Researcher: The target is the ribosomal processing cysteine protease Prp from Clostridiaceae: MTNILFQKRDDNFIAFKIEGHSDYADKGEDIVCAAISALSQSVVIGLEEVLYIKSDYDIKDGFLHMSLKDNSIQDIEKSQVLLKTFFKSLKSISVSYVKYITIQIEEV

The starting nanobody is: QVQLQESGGGLVQAGGSLRLSCTASGRTLLITRYGWFRQAPGKEREFVATVSKSDGSTDYADSVKGRFTISRDNAKNTVYLQMNSLKPEDTAVYYCAAEIFSLIAPEDRYDYWGQGTQVTVSS

Modelled complex:
């Protein structure tokens, strides 16, 4: 089971947290974990290497937290195409794999 | 990408010590774990030691327990292998490796590898 939490401030995504890891993943869970891993790594690359935005990270095995809470509004606005695409991509996956992924949004 | 560069290899007499270093560069933010592996001529590459980037937890191959110590310095993006009580059977090319963030089970292997450094232990 992978749990994903997004934080929004007004109409902007400003953070996400991913938790999950399974040694017993069946074929469907392995596919979902691989997809989320690739998508989330792409977001980090997009922020760091394409947009050149320095955000706050906490990264360890089975856990990834990115936050723009302390970044400028300009950084937050520049990241929205990337973060909204990430969110919508995860939602699309969740339709097909409802038992393996939960996605939540928290207003802050 | 992540680039890994080993150093500190060389020739040492049995019973001696060496300290290997490996410096990571590039996309190091995604690194979650470092490892050391070794390969002797005509043999398969084997696991030596691993250390978690986040909490520093370690694990070792049985053949090196008590003699080798892995550590890391996250500020320098560097992992170390302190090798004590060296034996001729420790002779090998030693490779540094790094694992990046993934939600897939620990069966995942290391994603990036260094070029290796030669360690030769003479009797």
């Amino acid at each position: 089971m992978t749990n994903i939490l997004f934080q929004k401030r007004d109409d902007n995504f400003i953070a996400f947290k991913i938790e999950g890891h399974s040694d017993y993943a069946d074929k469907g869970e392995d596919i979902v974990c691989a997809a989320i891993s690739a998508l989330s790594q792409s977001v980090v690359i997009g922020l760091e290497e394409v947009l050149y935005i320095k955000s706050d990270y906490d990264i360890k095995d089975g856990f990834l937290h990115m936050s723009l809470k302390d970044n400028s509004i300009q950084d937050i606005e520049k990241s929205q195409v990337l973060l909204k695409t990430f969110f919508k991509s995860l939602k699309s996956i969740s339709v097909s794999y409802v038992k393996y992924i939960t996605i939540q949004i928290e207003e802050v | 990408q992540v680039q890994l560069q080993e150093s500190g290899g060389g020739l040492v007499q049995a019973g001696g010590s060496l300290r290997l270093s490996c410096t990571a560069s590039g996309r190091t933010l995604l690194i979650t774990r470092y490892g050391w592996f070794r390969q002797a001529p005509g043999k398969e590459r084997e696991f030596v030691a691993t250390v978690s980037k986040s909490d520093g937890s370690t694990d070792y191959a049985d053949s090196v327990k008590g003699r080798f110590t892995i550590s890391r310095d996250n500020a320098k993006n560097t992992v170390y292998l302190q090798m004590n009580s060296l034996k001729p059977e420790d002779t090998a090319v030693y490779y540094c490796a790094a694992e990046i963030f993934s939600l897939i089970a620990p069966e995942d292997r290391y994603d990036y590898w260094g070029q290796g450094t030669q360690v030769t232990v003479s009797s």

How does it sit?

Modeller: All structures and binding outcomes here are computed predictions, with no assay behind them. Numbering is sequential along each chain. The binder's CDR3 lays Phe101, Leu103 and Ile104 along the target helix bearing Cys33, Ser37 and Gln41, and against neighbouring strands. CDR1 covers target Val44 and Ile45, and its Arg27 forms a salt bridge with target Glu49.

Researcher: What about S54F+I100V+F101I+I104L? Ser54 touches target Lys60, Ile100 grazes Gln41, Phe101 packs against Ile59, Phe63 and Leu64, and Ile104 against Cys33 and Ala34.

Modeller: It is a large predicted loss, with no reliable pose. Removing the ring from a hydrophobic patch may contribute, but the mutations cannot be separated.

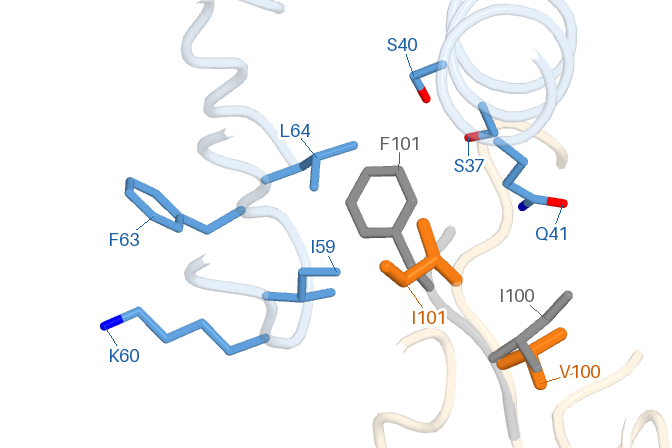
F101I and I100V overlaid on the earlier pose near target Gln41, Ile59 and Leu64, with old side chains gray, new ones orange and target residues blue. Here and below, any dashes link polar atoms that lie close in one sampled model; some don't hold up in repeat predictions, and the text doesn't count them.

Researcher: And L29S+T32K+I104V+A105K? Leu29 lies against target Glu48, Tyr57 and Ile59, Thr32 against Lys60 and Ile104 against Cys33; Ala105 brushes His21.

Modeller: The design scores far below the start, and its placement is uncertain. Serine presumably sacrifices hydrophobic packing, while the new Lys32 could repel target Lys60.

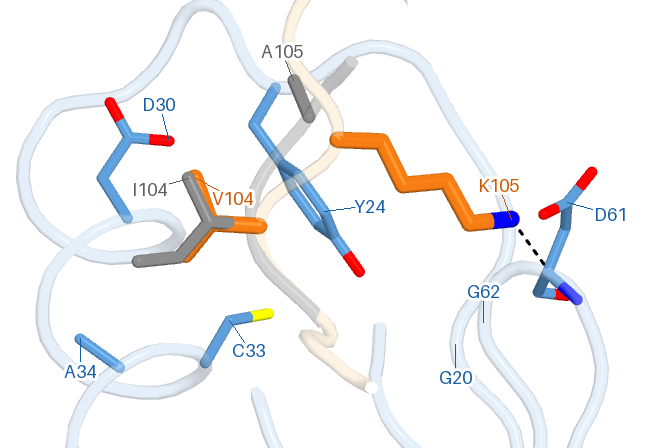
I104V and A105K near target Asp30, Cys33 and Asp61.

Researcher: L29R+L103K changes Leu29, beside target Tyr57, and Leu103, nestled among target Ile18, Cys33 and Ile36.

Modeller: That is predicted to be severely damaging. No dependable pose emerges, plausibly because both mutations put charges into largely nonpolar surroundings.

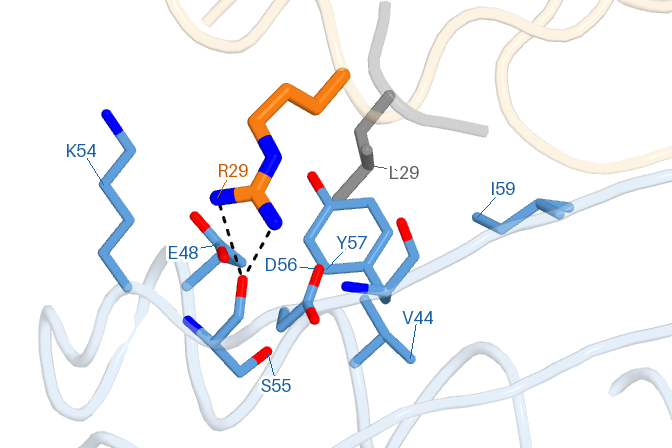
L29R near target Glu48, Tyr57 and Ile59.

Researcher: How about F101W+L103F, enlarging the residues against target Leu64 and Ile18?

Modeller: Predicted binding is reduced. Trp101 hydrogen-bonds to the backbone of target Lys60 and Phe63, and Phe103 reaches Thr2 and Glu19, but binder Thr32 leaves Lys60. The extra bulk may shift the fit despite those new contacts.

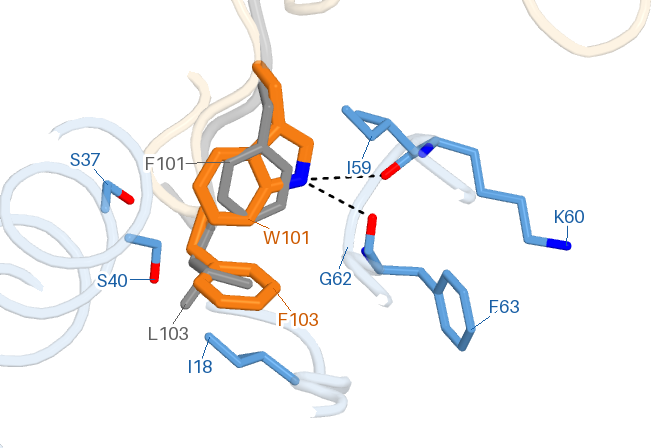
L103F and F101W near target Ile18, Ser40 and Phe63.

Researcher: What of S54E+F101V+L103G? The originals contact target Lys60, Leu64 and Ile36, respectively.

Modeller: It is predicted to be strongly deleterious, leaving no trustworthy pose. Shrinking both hydrophobic side chains probably costs more than a glutamate near target Lys60 could repay.

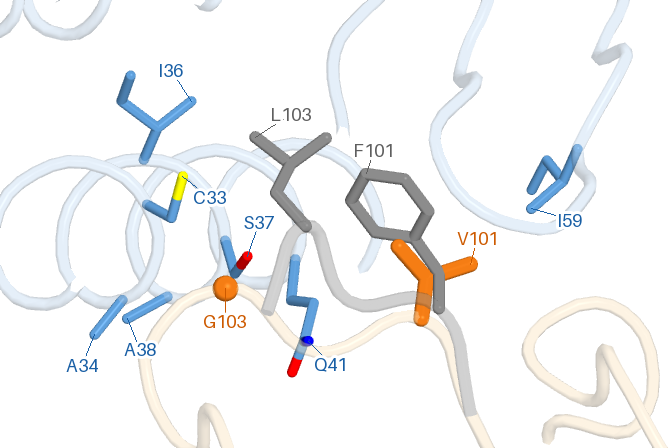
F101V and L103G overlaid on the earlier pose near target Cys33, Ile36 and Ile59.

Researcher: And S54L+S102A+L103R? Ser54 meets target Lys60, Ser102 skims Ser37 and Gly62, and Leu103 sits against Ile18 and Ile36.

Modeller: Predicted binding is sharply reduced, and the complex is poorly defined. A charge in Leu103's pocket is again a suspect, though it never comes alone.

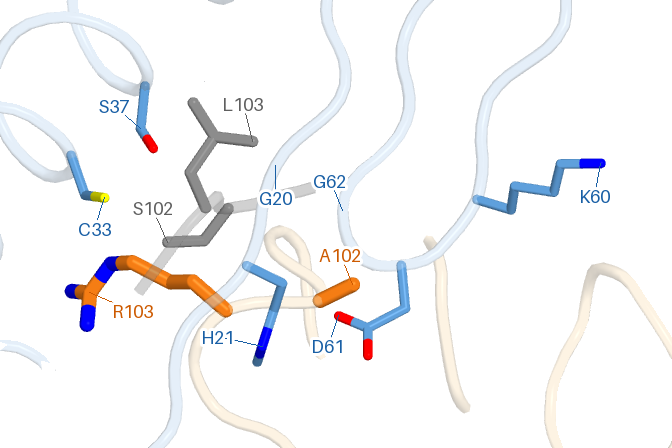
L103R and S102A overlaid on the earlier pose near target Cys33, Ser37 and Gly62.

Researcher: In T32V+I100L+P106G, the old residues touch target Lys60, Gln41 (faintly) and His21.

Modeller: The set is predicted to be neutral. Val32 adds target Ile59, while Leu100 and Gly106 make no lasting contact and Leu103 loses target Gly20. These contacts seem minor, or their changes cancel.

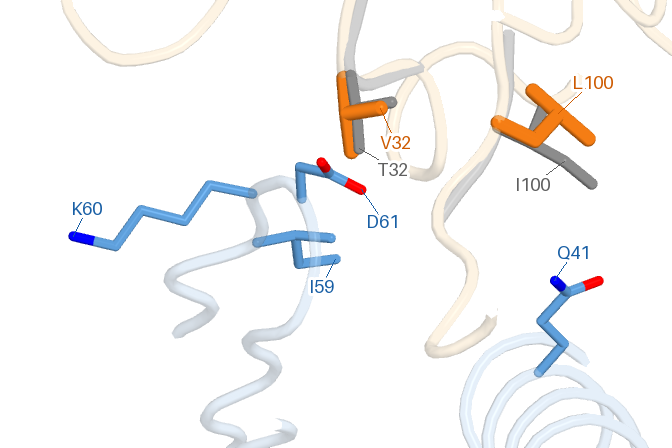
T32V and I100L near target Gln41, Ile59 and Lys60.

Researcher: What about S52L+E107R, where neither original consistently touches the target?

Modeller: Predicted binding is essentially unchanged, so the start remains the running best. Neither replacement engages the target, which probably explains it, although Leu103 again loses target Gly20.

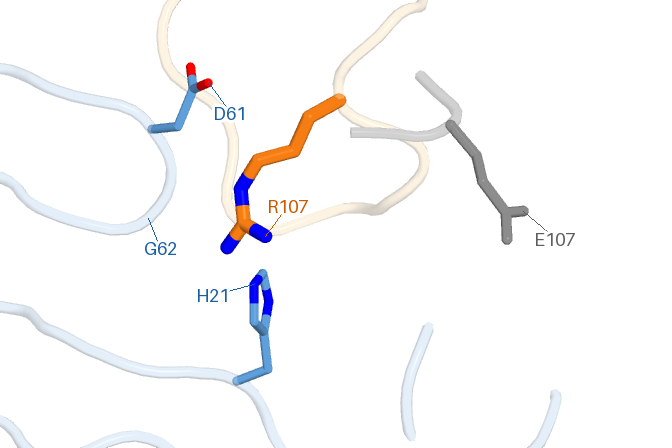
E107R near target His21 and Asp61, with the old binder overlaid on the new pose.

Researcher: And L103V+Y110F? Leu103 occupies the pocket by target Ile18, while Tyr110 has no stable contact.

Modeller: This is a predicted gain and becomes the running best. Val103 trades target Ile18 for Thr2, keeps Cys33 and Ile36, and adds a backbone hydrogen bond with His21. Phe110 stays clear. Binder Thr32 gains a hydrogen bond and Arg33 a salt bridge to target Asp61. A slight reseating may explain the gain, but neither mutation can be credited alone.

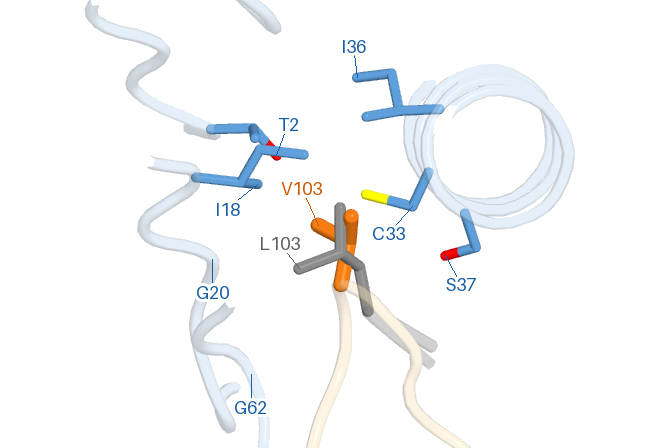
L103V near target Thr2, Cys33 and Ile36.

Researcher: On that design, what does E99R+V103L+R109E do? Glu99 sits near the like-charged target Asp61, Val103 touches Cys33 and Ile36, and Arg109 has no steady partner.

Modeller: It is predicted to be beneficial, giving a new running best that retains Y110F. Arg99 forms a salt bridge with target Asp61, the restored Leu103 regains Ile18, and Glu109 makes no contact. Turning repulsion into attraction is the likeliest reason, though it is not isolated.

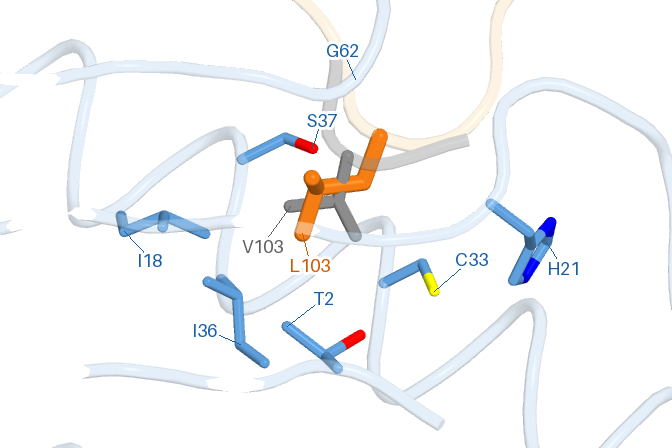
V103L near target Ile18, Cys33 and Ile36.

Researcher: How does K53R+S102R fare? Lys53 lacks a regular contact, and Ser102 now hydrogen-bonds to target Gly62, backbone to backbone.

Modeller: It is predicted to be tolerated, without gain, and is not kept. Arg53 finds no partner, and Arg102 preserves the bond, presumably because it needs no particular side chain.

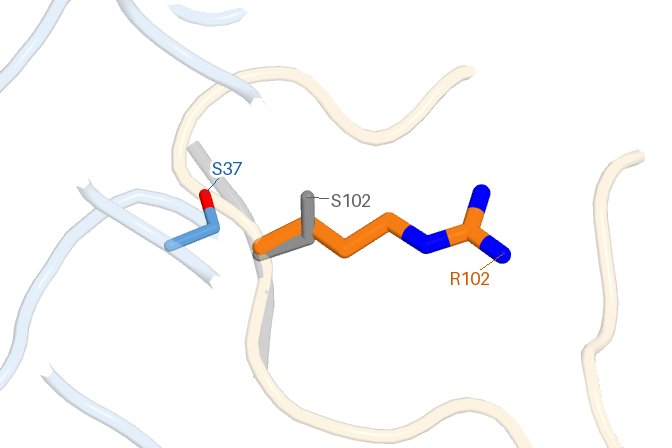
S102R near target Ser37.

Researcher: And R27Y+T32V? Arg27 rests on target Ile45 and pairs with Glu49; Thr32 touches Ile59 and Lys60 and hydrogen-bonds to Asp61.

Modeller: The pair scores below the running best. Both replacements keep the packing, but the salt bridge and hydrogen bond disappear, which likely accounts for it. T32V appeared in a neutral design earlier, before Thr32 had that bond to lose.

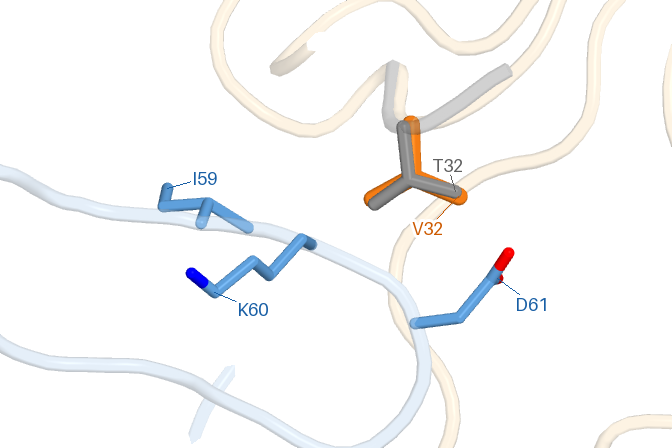
T32V near target Ile59, Lys60 and Asp61.

Researcher: What about L30Y+T32Y+I104N? Leu30 contacts target Gln41 and Val44, Thr32 bonds to Asp61, and Ile104 lies against Asp30, Cys33 and Ala34.

Modeller: The predicted loss is large, with no convincing pose. The tyrosines may crowd CDR1, and asparagine may be too polar to replace isoleucine's packing.

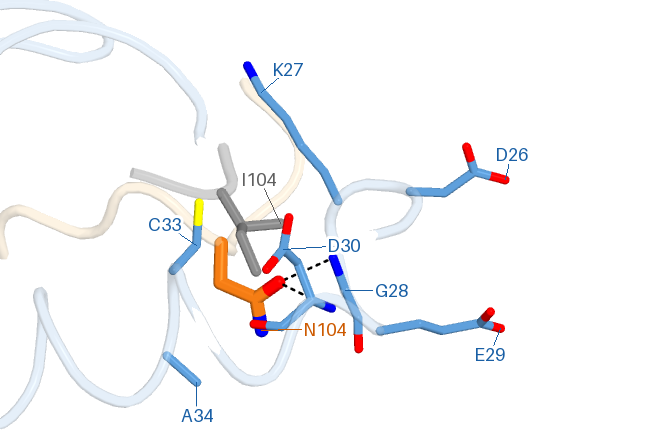
I104N near target Asp30, Cys33 and Ala34.

Researcher: R27S+F101M changes the partner of target Glu49 and the ring against Ile59, Gly62, Phe63 and Leu64.

Modeller: It is predicted to be deleterious. Ser27 hydrogen-bonds to target Glu49 but gives up the charge pairing and Ile45. Met101 keeps Ile59 and Leu64 but loses Gly62 and Phe63. Either deficit could be responsible.

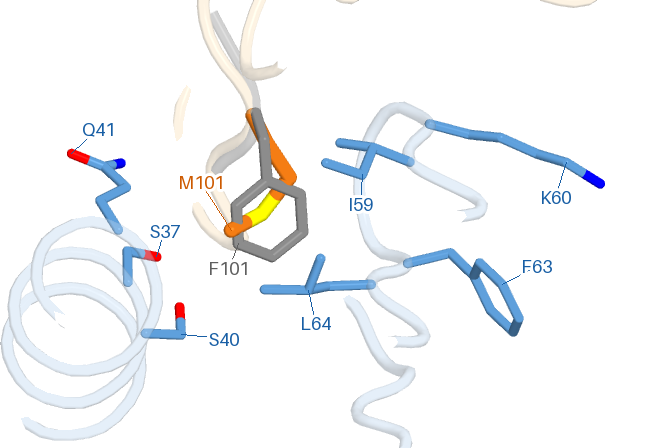
F101M near target Ile59, Phe63 and Leu64.

Researcher: And R27Q+R33I+I100V? The arginines pair with target Glu49 and Asp61, while Ile100 grazes Gln41.

Modeller: Predicted binding is reduced. Gln27 retains target Ile45, Ile33 only brushes Asp61, and Val100 still skims Gln41. Both salt bridges vanish, a likely cause, though their separate worth is unclear.

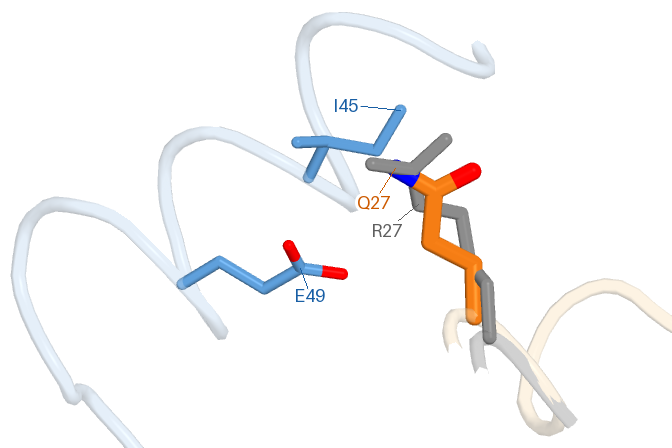
R27Q near target Ile45 and Glu49.

Researcher: What of L30S+R99L+F101L? Leu30 covers target Val44, Arg99 pairs with Asp61, and Phe101 meets Phe63 and Leu64.

Modeller: This design scores far below the running best and yields no credible pose. Giving up a salt bridge and shrinking two packing residues together is probably too much.

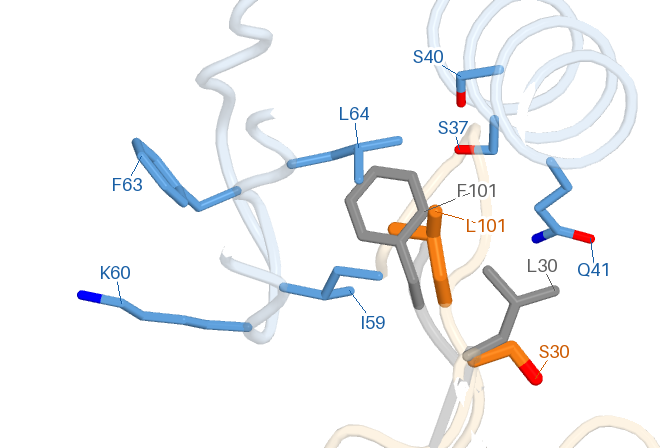
F101L and L30S overlaid on the earlier pose near target Gln41, Ile59 and Leu64.

Researcher: And R33A+K53R+S102R+E107R? Arg33 pairs with target Asp61, Ser102 bonds to Gly62 through its backbone, and Lys53 and Glu107 lack steady contacts.

Modeller: The combination is predicted to be advantageous and becomes the running best. Ala33 loses the salt bridge, Arg53 brushes target Ile59, Arg102 keeps its backbone bond, and Arg107 stays unpaired. Binder Ile104 trades target Ala34 for Ala25. K53R+S102R alone was neutral, pointing to R33A, E107R or an interplay among the mutations, but the contacts do not explain the gain.

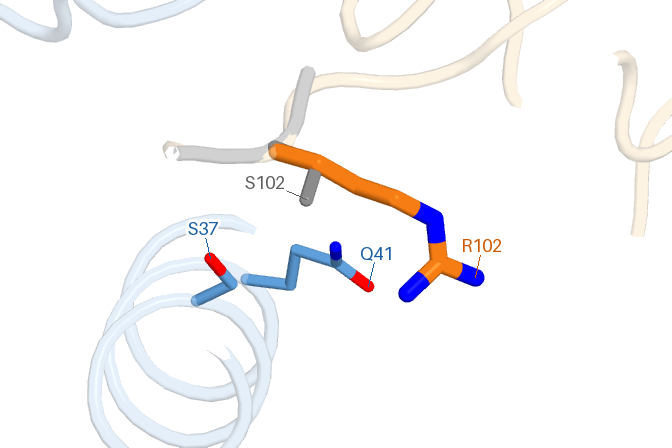
S102R near target Ser37 and Gln41.

Researcher: Which design is best overall?

Modeller: That one, which scores far above the start and has a confidently predicted interface. It carries R33A+K53R+E99R+S102R+E107R+R109E+Y110F: QVQLQESGGGLVQAGGSLRLSCTASGRTLLITAYGWFRQAPGKEREFVATVSRSDGSTDYADSVKGRFTISRDNAKNTVYLQMNSLKPEDTAVYYCAARIFRLIAPRDEFDYWGQGTQVTVSS

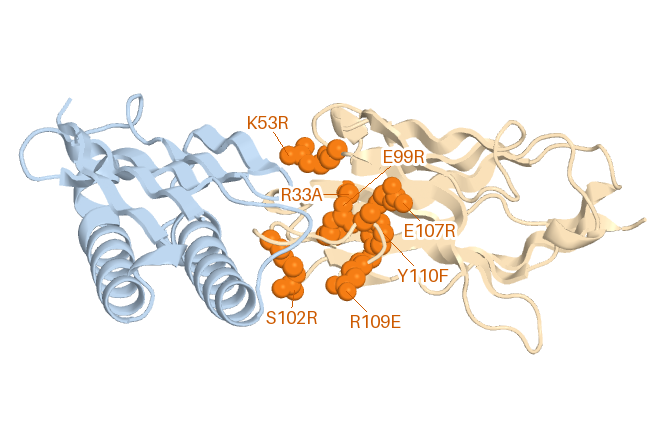
The final complex, with the target pale blue, the binder pale orange and side chains that differ from the start as orange spheres.

Researcher: So what does this target want from a binder?

Modeller: The predictions favor a hydrophobic CDR3 core: phenylalanine at 101 against target Ile59, Phe63 and Leu64, leucine or valine at 103 by Cys33 and Ile36, and isoleucine at 104. In CDR1, they favor leucines at 29 and 30 around target Val44.

Around that core, they favor binder Arg27 facing target Glu49, with Arg99 and Thr32 engaging target Asp61. Arg33's salt bridge appears dispensable with Arg99 present, and position 102 accepts serine or arginine, bonding through its backbone.

The predictions disfavor charge, glycine or an aromatic ring at 103, replacing Phe101 or Arg27, and polar residues at the other hydrophobic positions. Every design combines mutations, so each of these preferences is an inference.